Student: The target is a bacterial DUF1643 domain-containing protein, and its site mixes positively charged lysines, polar asparagines and greasy loop residues. How does one small binder accommodate all three?

The target sequence is MECSAVFSQDRKYRYVLTRVWDKNKPMLVFVGLNPSIADETKDDPTIKKCIKFAQYWGYGGFYMLNLFAIVSTDPSVIYSAKDPIGKENDKMLADYSSKVDKVVCAWGNNGSYQGRSKEVLDALKNKFYIKLNTSGEPAHPLFLKGDLKLQKF

The starting 87-residue minibinder is SHMTPAEREDYDPHVLPLKPYLAFMEREAPKHGPEGRRYLARFAAMLAEYIRLGEISYDLAQEMQELFDAFAAFDHEMKLKRAAAAQ

This is the structural model for those sequences.
Amino acid sequence: MECSAVFSQDRKYRYVLTRVWDKNKPMLVFVGLNPSIADETKDDPTIKKCIKFAQYWGYGGFYMLNLFAIVSTDPSVIYSAKDPIGKENDKMLADYSSKVDKVVCAWGNNGSYQGRSKEVLDALKNKFYIKLNTSGEPAHPLFLKGDLKLQKF
Amino acid sequence: SHMTPAEREDYDPHVLPLKPYLAFMEREAPKHGPEGRRYLARFAAMLAEYIRLGEISYDLAQEMQELFDAFAAFDHEMKLKRAAAAQ
């Protein structure tokens, strides 16, 4: 499996995480809330779940991007950081979303913080979700059944 | 336990990320009085039940995620109100 990641120089932001297990199949983009402990070689539980979903849907790899690129194991970091998005994040979202046929939005209820989820959804063309929460936000993927299918916004 | 091997693999990742949520709530919730303590008590009870089940419950795990999200937003709102009152 090919594994890589794009960090800011100080590693406070992770803009893109890449996993590829079959180069003969298409790539997918996931957009989560913010990165946690996964890096160039280490998968966290969310990344492991996304691998299973992408394999189930017939993809050979994915790019993981986020609404907020700030790295933390602290679940409140998006609220406390001066710049939780990161200076390169919008460029990365635009660049990587243009490379794939489907962008899977899966950032959970708190994606609406500072209007961020709407801002990103308005910019995306090929946007999908696995499940919508009652809030209307796309659910975080970790706690979803593995046999769910993609749905278009 | 009636979990398939695939379901058990999902269960382990669900428990692991929920513990940091509890730790955060234990630290921050008491700062917000009775309402903060109610969030913590509810989440701790759900986590204890999830661990005791010995099998995956996607519905319970999803409810815990949404409860944590609500607490994080509540915690942030309270901190903003305190900052505004200190001006």

Tutor: We can compare each round of mutations with the baseline, the best design so far. Every structure here is modelled, and every binding verdict is a prediction drawn from the modelled interface, not a measurement.

Student: Binder Tyr58, in helix 3, rests against target Leu144 and Lys145. Would Y58H disrupt binding?

Tutor: Yes, predicted binding is severely disrupted. The variant has no reliable pose, so its contacts cannot tell us why.

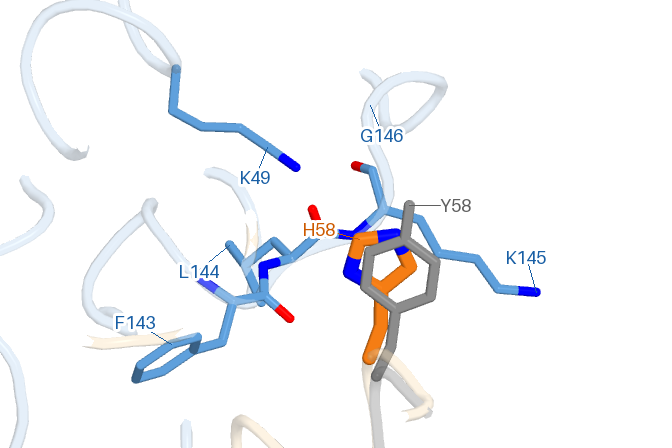
Y58H overlaid on the baseline pose near target Leu144 and Lys145, with the old side chain gray, the new one orange and target residues blue. Only one of the repeated predictions is pictured each time, with dashes for its possible hydrogen bonds; some don't hold up in repeat predictions, and the text doesn't count them.

Student: Suppose I introduce Y58A at that same spot. What happens?

Tutor: Predicted binding decreases sharply, again without a trustworthy pose. The starting design seems to depend on this tyrosine, which stays.

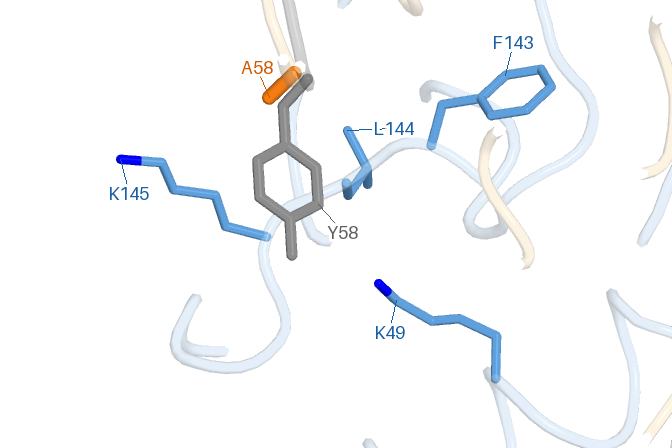
Y58A overlaid on the baseline pose near target Phe143, Leu144 and Lys145.

Student: Binder Asp69, in helix 3, touches target Asn109 and Asn110, and its backbone hydrogen-bonds to the latter. Before I order D69E, does it hurt?

Tutor: No, it is predicted to help greatly, and it joins the baseline. Glu69 keeps the backbone bond, reaches target Gly108 and hydrogen-bonds to both the side chain and backbone of Asn109. The extra methylene probably brings the carboxylate within range. Binder Gln65 also gains contact with target His140.

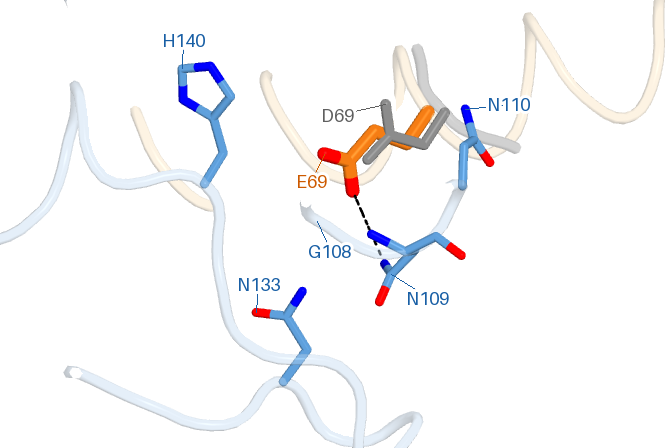
D69E beside target Gly108, Asn109 and Asn110.

Student: Binder Pro17, in helix 1, lies against target Leu142 and Phe143. I claim P17V binds better. Agree or disagree?

Tutor: Agree, it is predicted to bind far better, and it is carried forward. Val17 keeps both contacts and adds target Pro45. Its branched side chain may cover this nonpolar patch better, and replacing proline restores a backbone NH that could steady the helix.

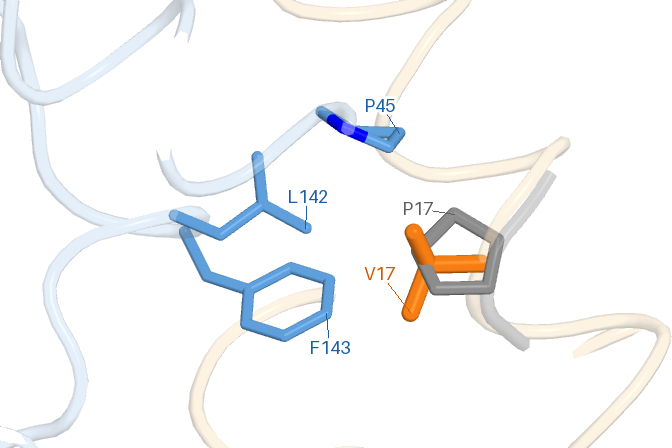
P17V among target Pro45, Leu142 and Phe143.

Student: Binder Phe24, in helix 1, covers target Pro75 and Ser76. How does F24Y rank against the baseline?

Tutor: They look equivalent in the model, so Phe24 stays. Tyrosine touches the same pair, and its hydroxyl apparently adds little.

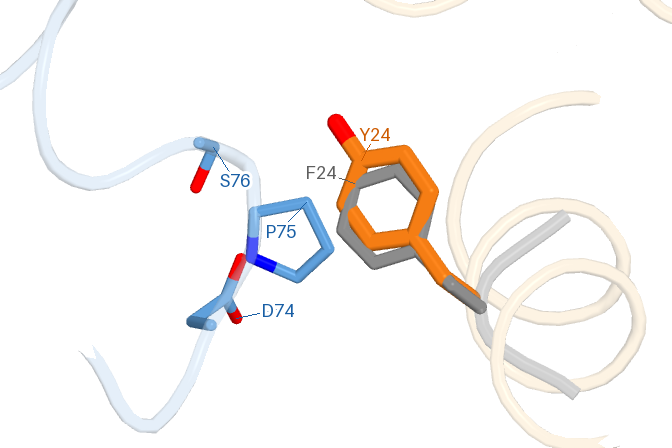
F24Y beside target Asp74, Pro75 and Ser76.

Student: Binder Glu69 hydrogen-bonds to target Asn109 and Asn110. True or false: E69H changes binding very little.

Tutor: False; predicted binding deteriorates badly, so Glu69 stays. Histidine only grazes target Asn110, the hydrogen bonds vanish and contacts elsewhere shift. The rigid ring probably cannot position its polar atoms to suit this loop.

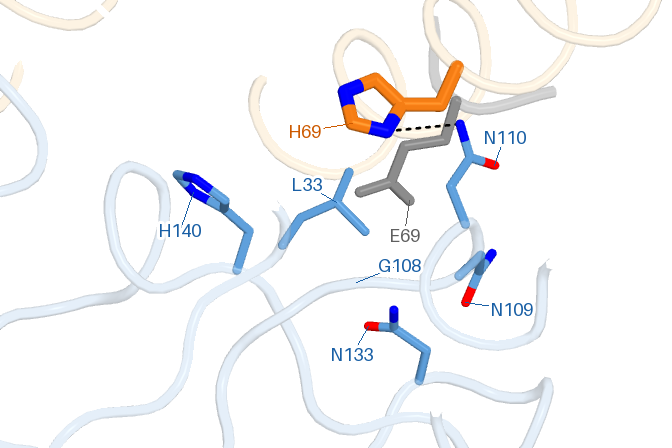
E69H beside target Gly108, Asn109 and Asn110.

Student: Binder Pro13, in helix 1, just brushes target Pro45 and Leu142, while binder Ala72, in helix 3, skims target Tyr79 and Asn110. Would P13D with A72L disrupt binding?

Tutor: No, the pair enhances predicted binding, and both enter the baseline. Asp13 rests on target Pro45 and forms a salt bridge with Lys48, while Leu72 meets target Pro75. Binder Glu9 and Asp10 gain lysine contacts too. Charge matching and nonpolar packing are both plausible causes, but neither mutation is tested alone.

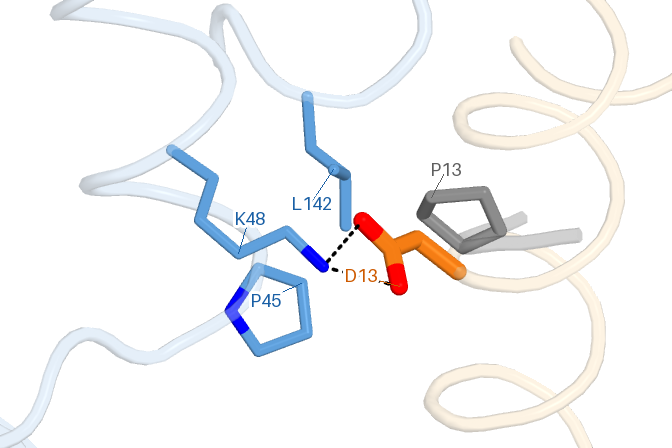
P13D near target Pro45, Lys48 and Leu142.

Student: What happens if D13Y replaces that new aspartate, the partner of target Lys48?

Tutor: Predicted binding stays put, and Asp13 remains. Tyrosine leans on target Pro45 and Lys48 and hydrogen-bonds to the lysine, suggesting that a charge here is optional.

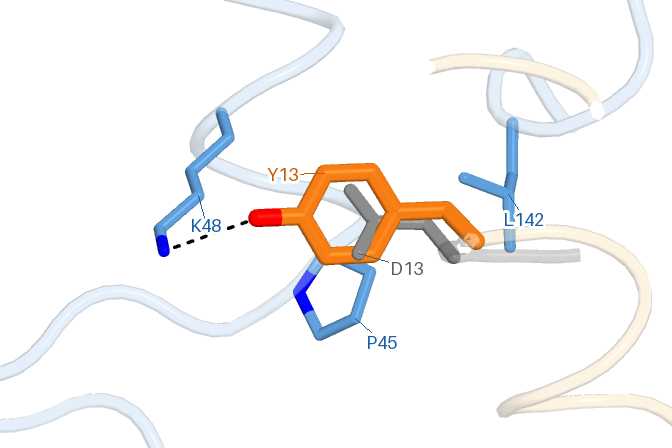
D13Y near target Pro45 and Lys48.

Student: Binder Ala73, in helix 3, hardly reaches target Tyr79 and Asn110. Does A73P hurt?

Tutor: No, it is computed as essentially neutral, and isn't kept. Proline is just as marginal a contact, although binder Leu72 now meets target Tyr79. Proline often strains helices, but no penalty shows here.

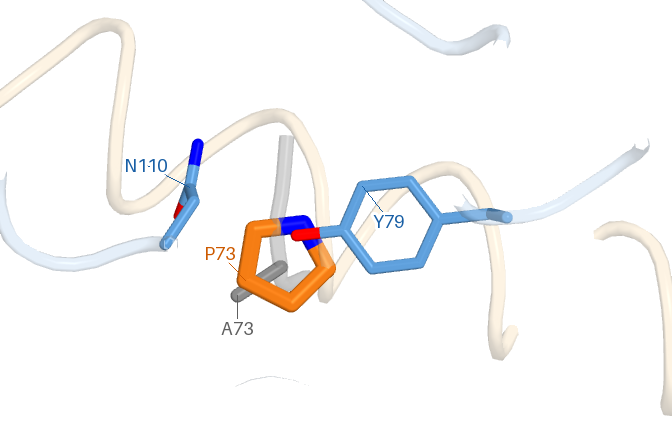
A73P near target Tyr79 and Asn110.

Student: Binder Gln62, in helix 3, hydrogen-bonds to target Lys131 and touches Phe143 and Leu144. Would you agree that Q62W binds better?

Tutor: I disagree; the prediction is about equal, so Gln62 stays. Tryptophan lies against target Lys131 and Asn133 and hydrogen-bonds to the latter, apparently an even trade.

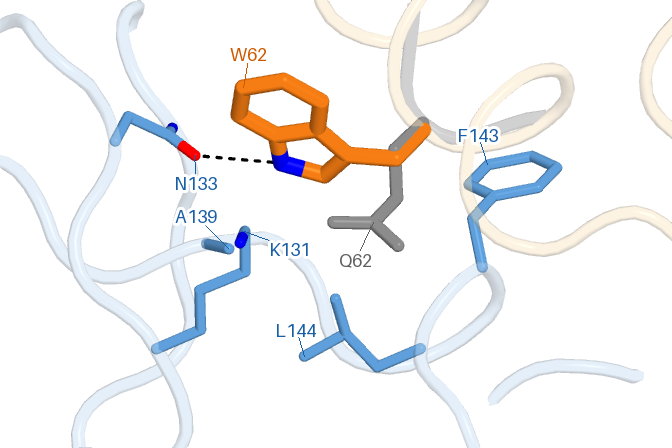
Q62W among target Lys131, Asn133, Phe143 and Leu144.

Student: In binder helix 1, Asp10 forms salt bridges with target Lys49 and Lys52, while Glu28 has no lasting target contact. Which is stronger, D10E with E28Q or the baseline?

Tutor: Neither, by prediction, so the baseline stands. Glu10 bridges only to target Lys49, and Gln28 still lacks a steady partner. The exact pattern of salt bridges may matter little.

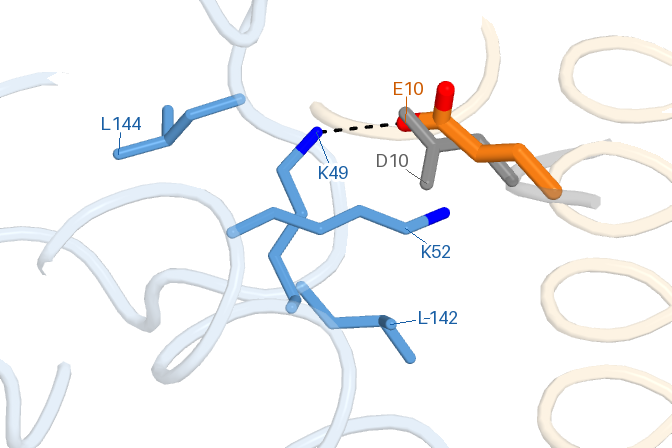
D10E near target Lys49 and Lys52.

Student: Binder Phe24 sits on target Pro75 and Ser76, and binder Ala73 skims target Tyr79 and Asn110. True or false: F24K with A73H changes little.

Tutor: True in the model, and neither is adopted. Lys24 forms a salt bridge with target Asp74 and a hydrogen bond with Ser76, perhaps offsetting the lost ring. His73 remains peripheral.

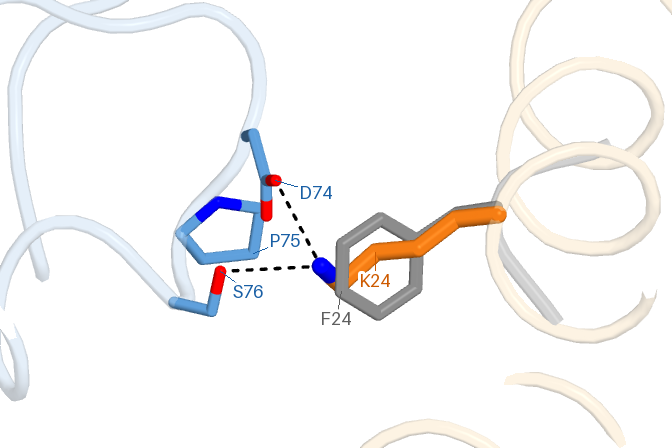
F24K beside target Asp74, Pro75 and Ser76.

Student: Would D10N, removing a binder charge that pairs with target Lys49 and Lys52, disrupt binding?

Tutor: No, predicted binding looks undisturbed, and Asp10 stays. Asparagine scarcely touches target Lys49. Salt bridges exposed to water often contribute little individually, which may apply here.

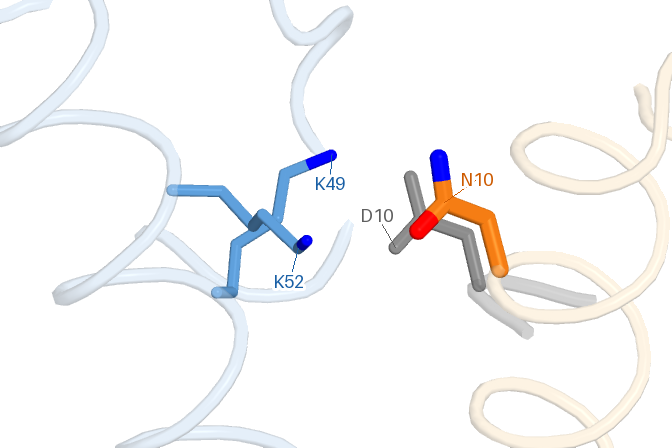
D10N near target Lys49 and Lys52.

Student: Binder Glu69 spans target Gly108, Asn109 and Asn110. What happens with E69S?

Tutor: Predicted binding holds level, and Glu69 remains. Serine loses the bonds to target Asn109, but keeps the backbone bond to Asn110 and adds one through its hydroxyl. A well-placed side-chain hydrogen bond, which aspartate and histidine lack here, may matter more than length or charge.

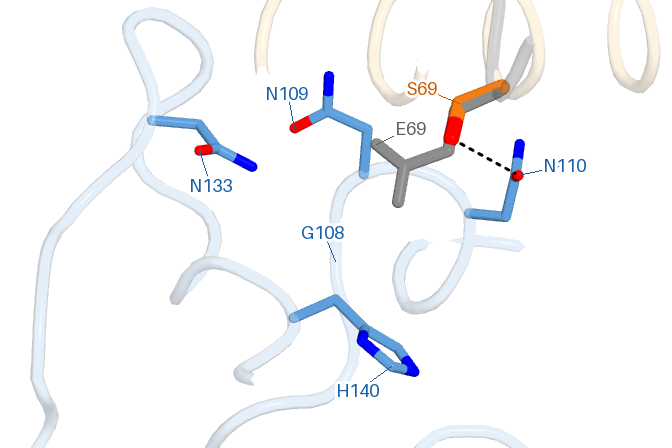
E69S beside target Gly108, Asn109 and Asn110.

Student: Binder Tyr58 contacts target Leu144 and Lys145, and its helix 3 neighbour Ala61 contacts target Phe143. Does Y58E with A61M hurt?

Tutor: Yes, predicted binding suffers, and the pair is dropped. Glu58 touches only target Lys145, Met61 still meets target Phe143, and helix 1 loses some salt bridges. Losing the ring against Leu144 could be responsible, but methionine's bulk can't be excluded.

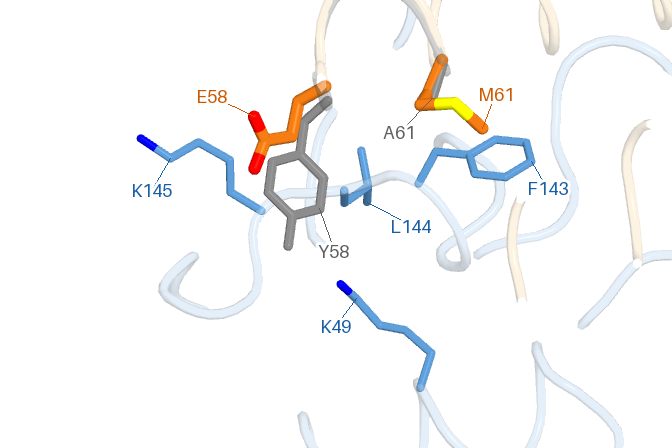
Y58E and A61M near target Phe143, Leu144 and Lys145.

Student: With binder Tyr58 still against target Leu144 and Lys145, I claim Y58H improves the present baseline. Agree?

Tutor: Disagree; it is predicted to be about equal, so Tyr58 stays. Histidine keeps both contacts and hydrogen-bonds to the backbone of target Phe143 and Leu144. The same mutation is very damaging in the starting design, so perhaps the improved interface elsewhere now holds the smaller ring in place.

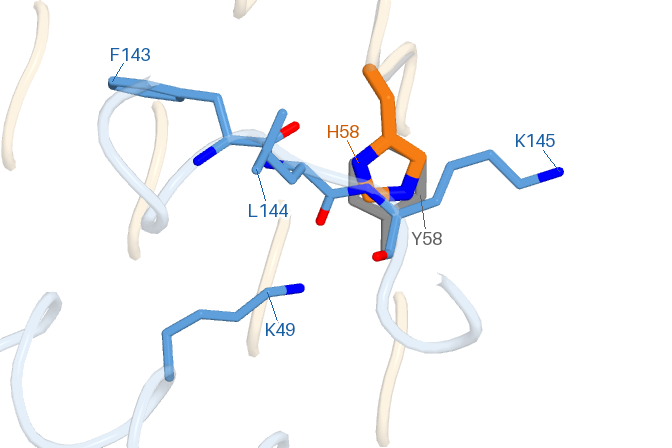
Y58H near target Phe143, Leu144 and Lys145.

Student: In helix 3, binder Gln65 touches target His140 and Phe143, and binder Glu69 bonds to the target's asparagine loop. Rank Q65M with E69L against the baseline.

Tutor: The baseline is predicted to bind more strongly, and stands. Met65 keeps the same neighbours, while Leu69 holds on to target Asn110 but loses Gly108 and Asn109. Leucine's side chain cannot hydrogen-bond, which fits our reading of position 69, though the two mutations aren't separated.

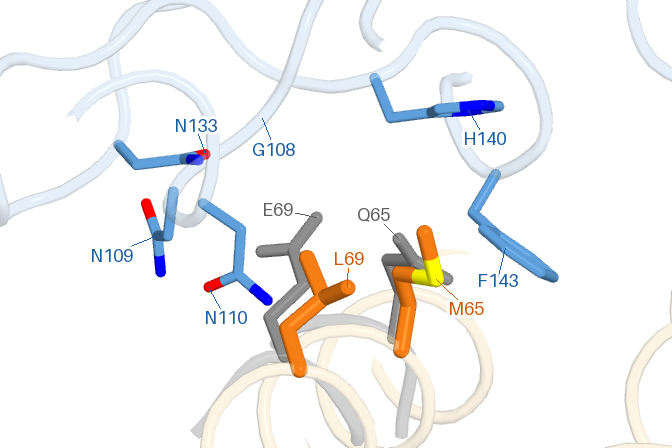
Q65M and E69L near target Asn109, Asn110, His140 and Phe143.

Student: Back to binder Asp10 and its bridges to target Lys49 and Lys52. True or false: D10E alone changes little.

Tutor: True, as computed, and it isn't kept. Glutamate again pairs only with target Lys49, and the matching outcome suggests that E28Q masks nothing in the earlier pair.

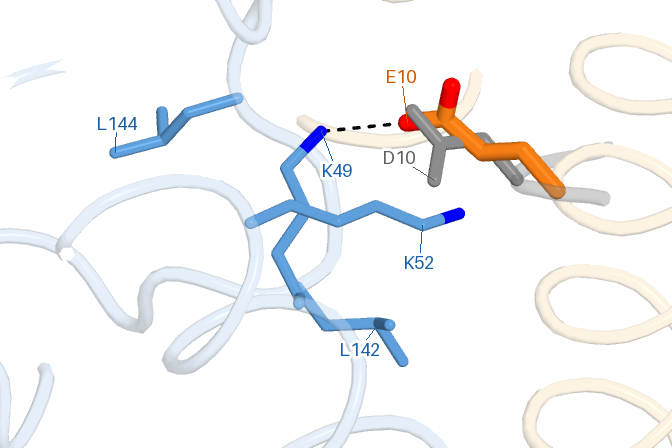
D10E beside target Lys49 and Lys52.

Student: In helix 3, binder Ala61 sits against target Phe143, and binder Phe68 against target Pro75. Would A61Y with F68L disrupt binding?

Tutor: Yes, predicted binding falls steeply, and both are rejected. Tyr61 contacts target Leu142 and Phe143, while binder His14 and Val17 lose packing there. Leu68 hardly reaches target Pro75. Crowding at one patch, a gap at the other, or both could explain it.

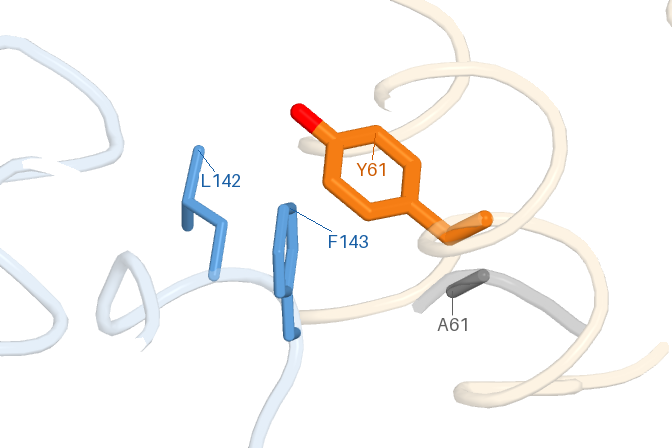
A61Y against target Leu142 and Phe143.

Student: Which design comes out best overall?

Tutor: The one carrying P13D, P17V, D69E and A72L. It has a confidently modelled interface and is predicted to bind far better than the start.

Its sequence is SHMTPAEREDYDDHVLVLKPYLAFMEREAPKHGPEGRRYLARFAAMLAEYIRLGEISYDLAQEMQELFEAFLAFDHEMKLKRAAAAQ

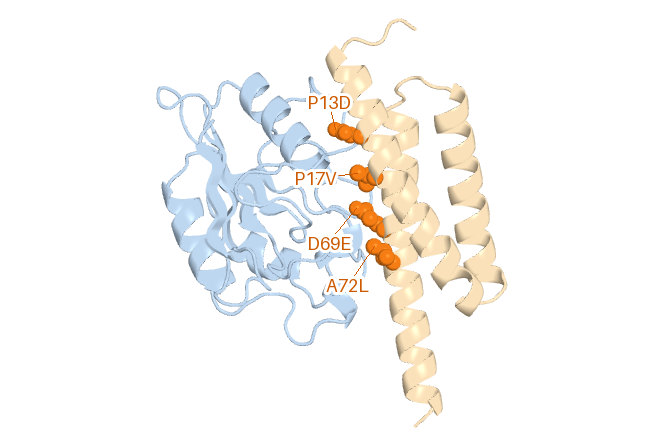
The final complex, with the target pale blue, the binder pale orange and side chains that differ from the start as orange spheres.

Student: So what does this target want from a binder?

Tutor: The predictions favor close packing around target Pro45, Leu142 and Phe143, supplied by binder Val17 together with His14, Leu18, Ala61 and Gln65. At binder position 69 they favor a side chain that hydrogen-bonds to target Asn109 or Asn110, as glutamate and serine do. At position 58 they favor a ring against target Leu144 and Lys145, most dependably tyrosine. Nonpolar binder Phe68 and Leu72 cover target Pro75.

Binder Glu9, Asp10 and Asp13 complement the target's lysines, although the charge at either 10 or 13 looks dispensable, and positions 24, 62 and 73 tolerate the changes tried. The predictions argue against proline at 17, aspartate or histidine at 69, and losing the ring at 58. They also caution against leucine at 69, bulk at 61 and a smaller residue at 68, but those warnings rest on paired mutations.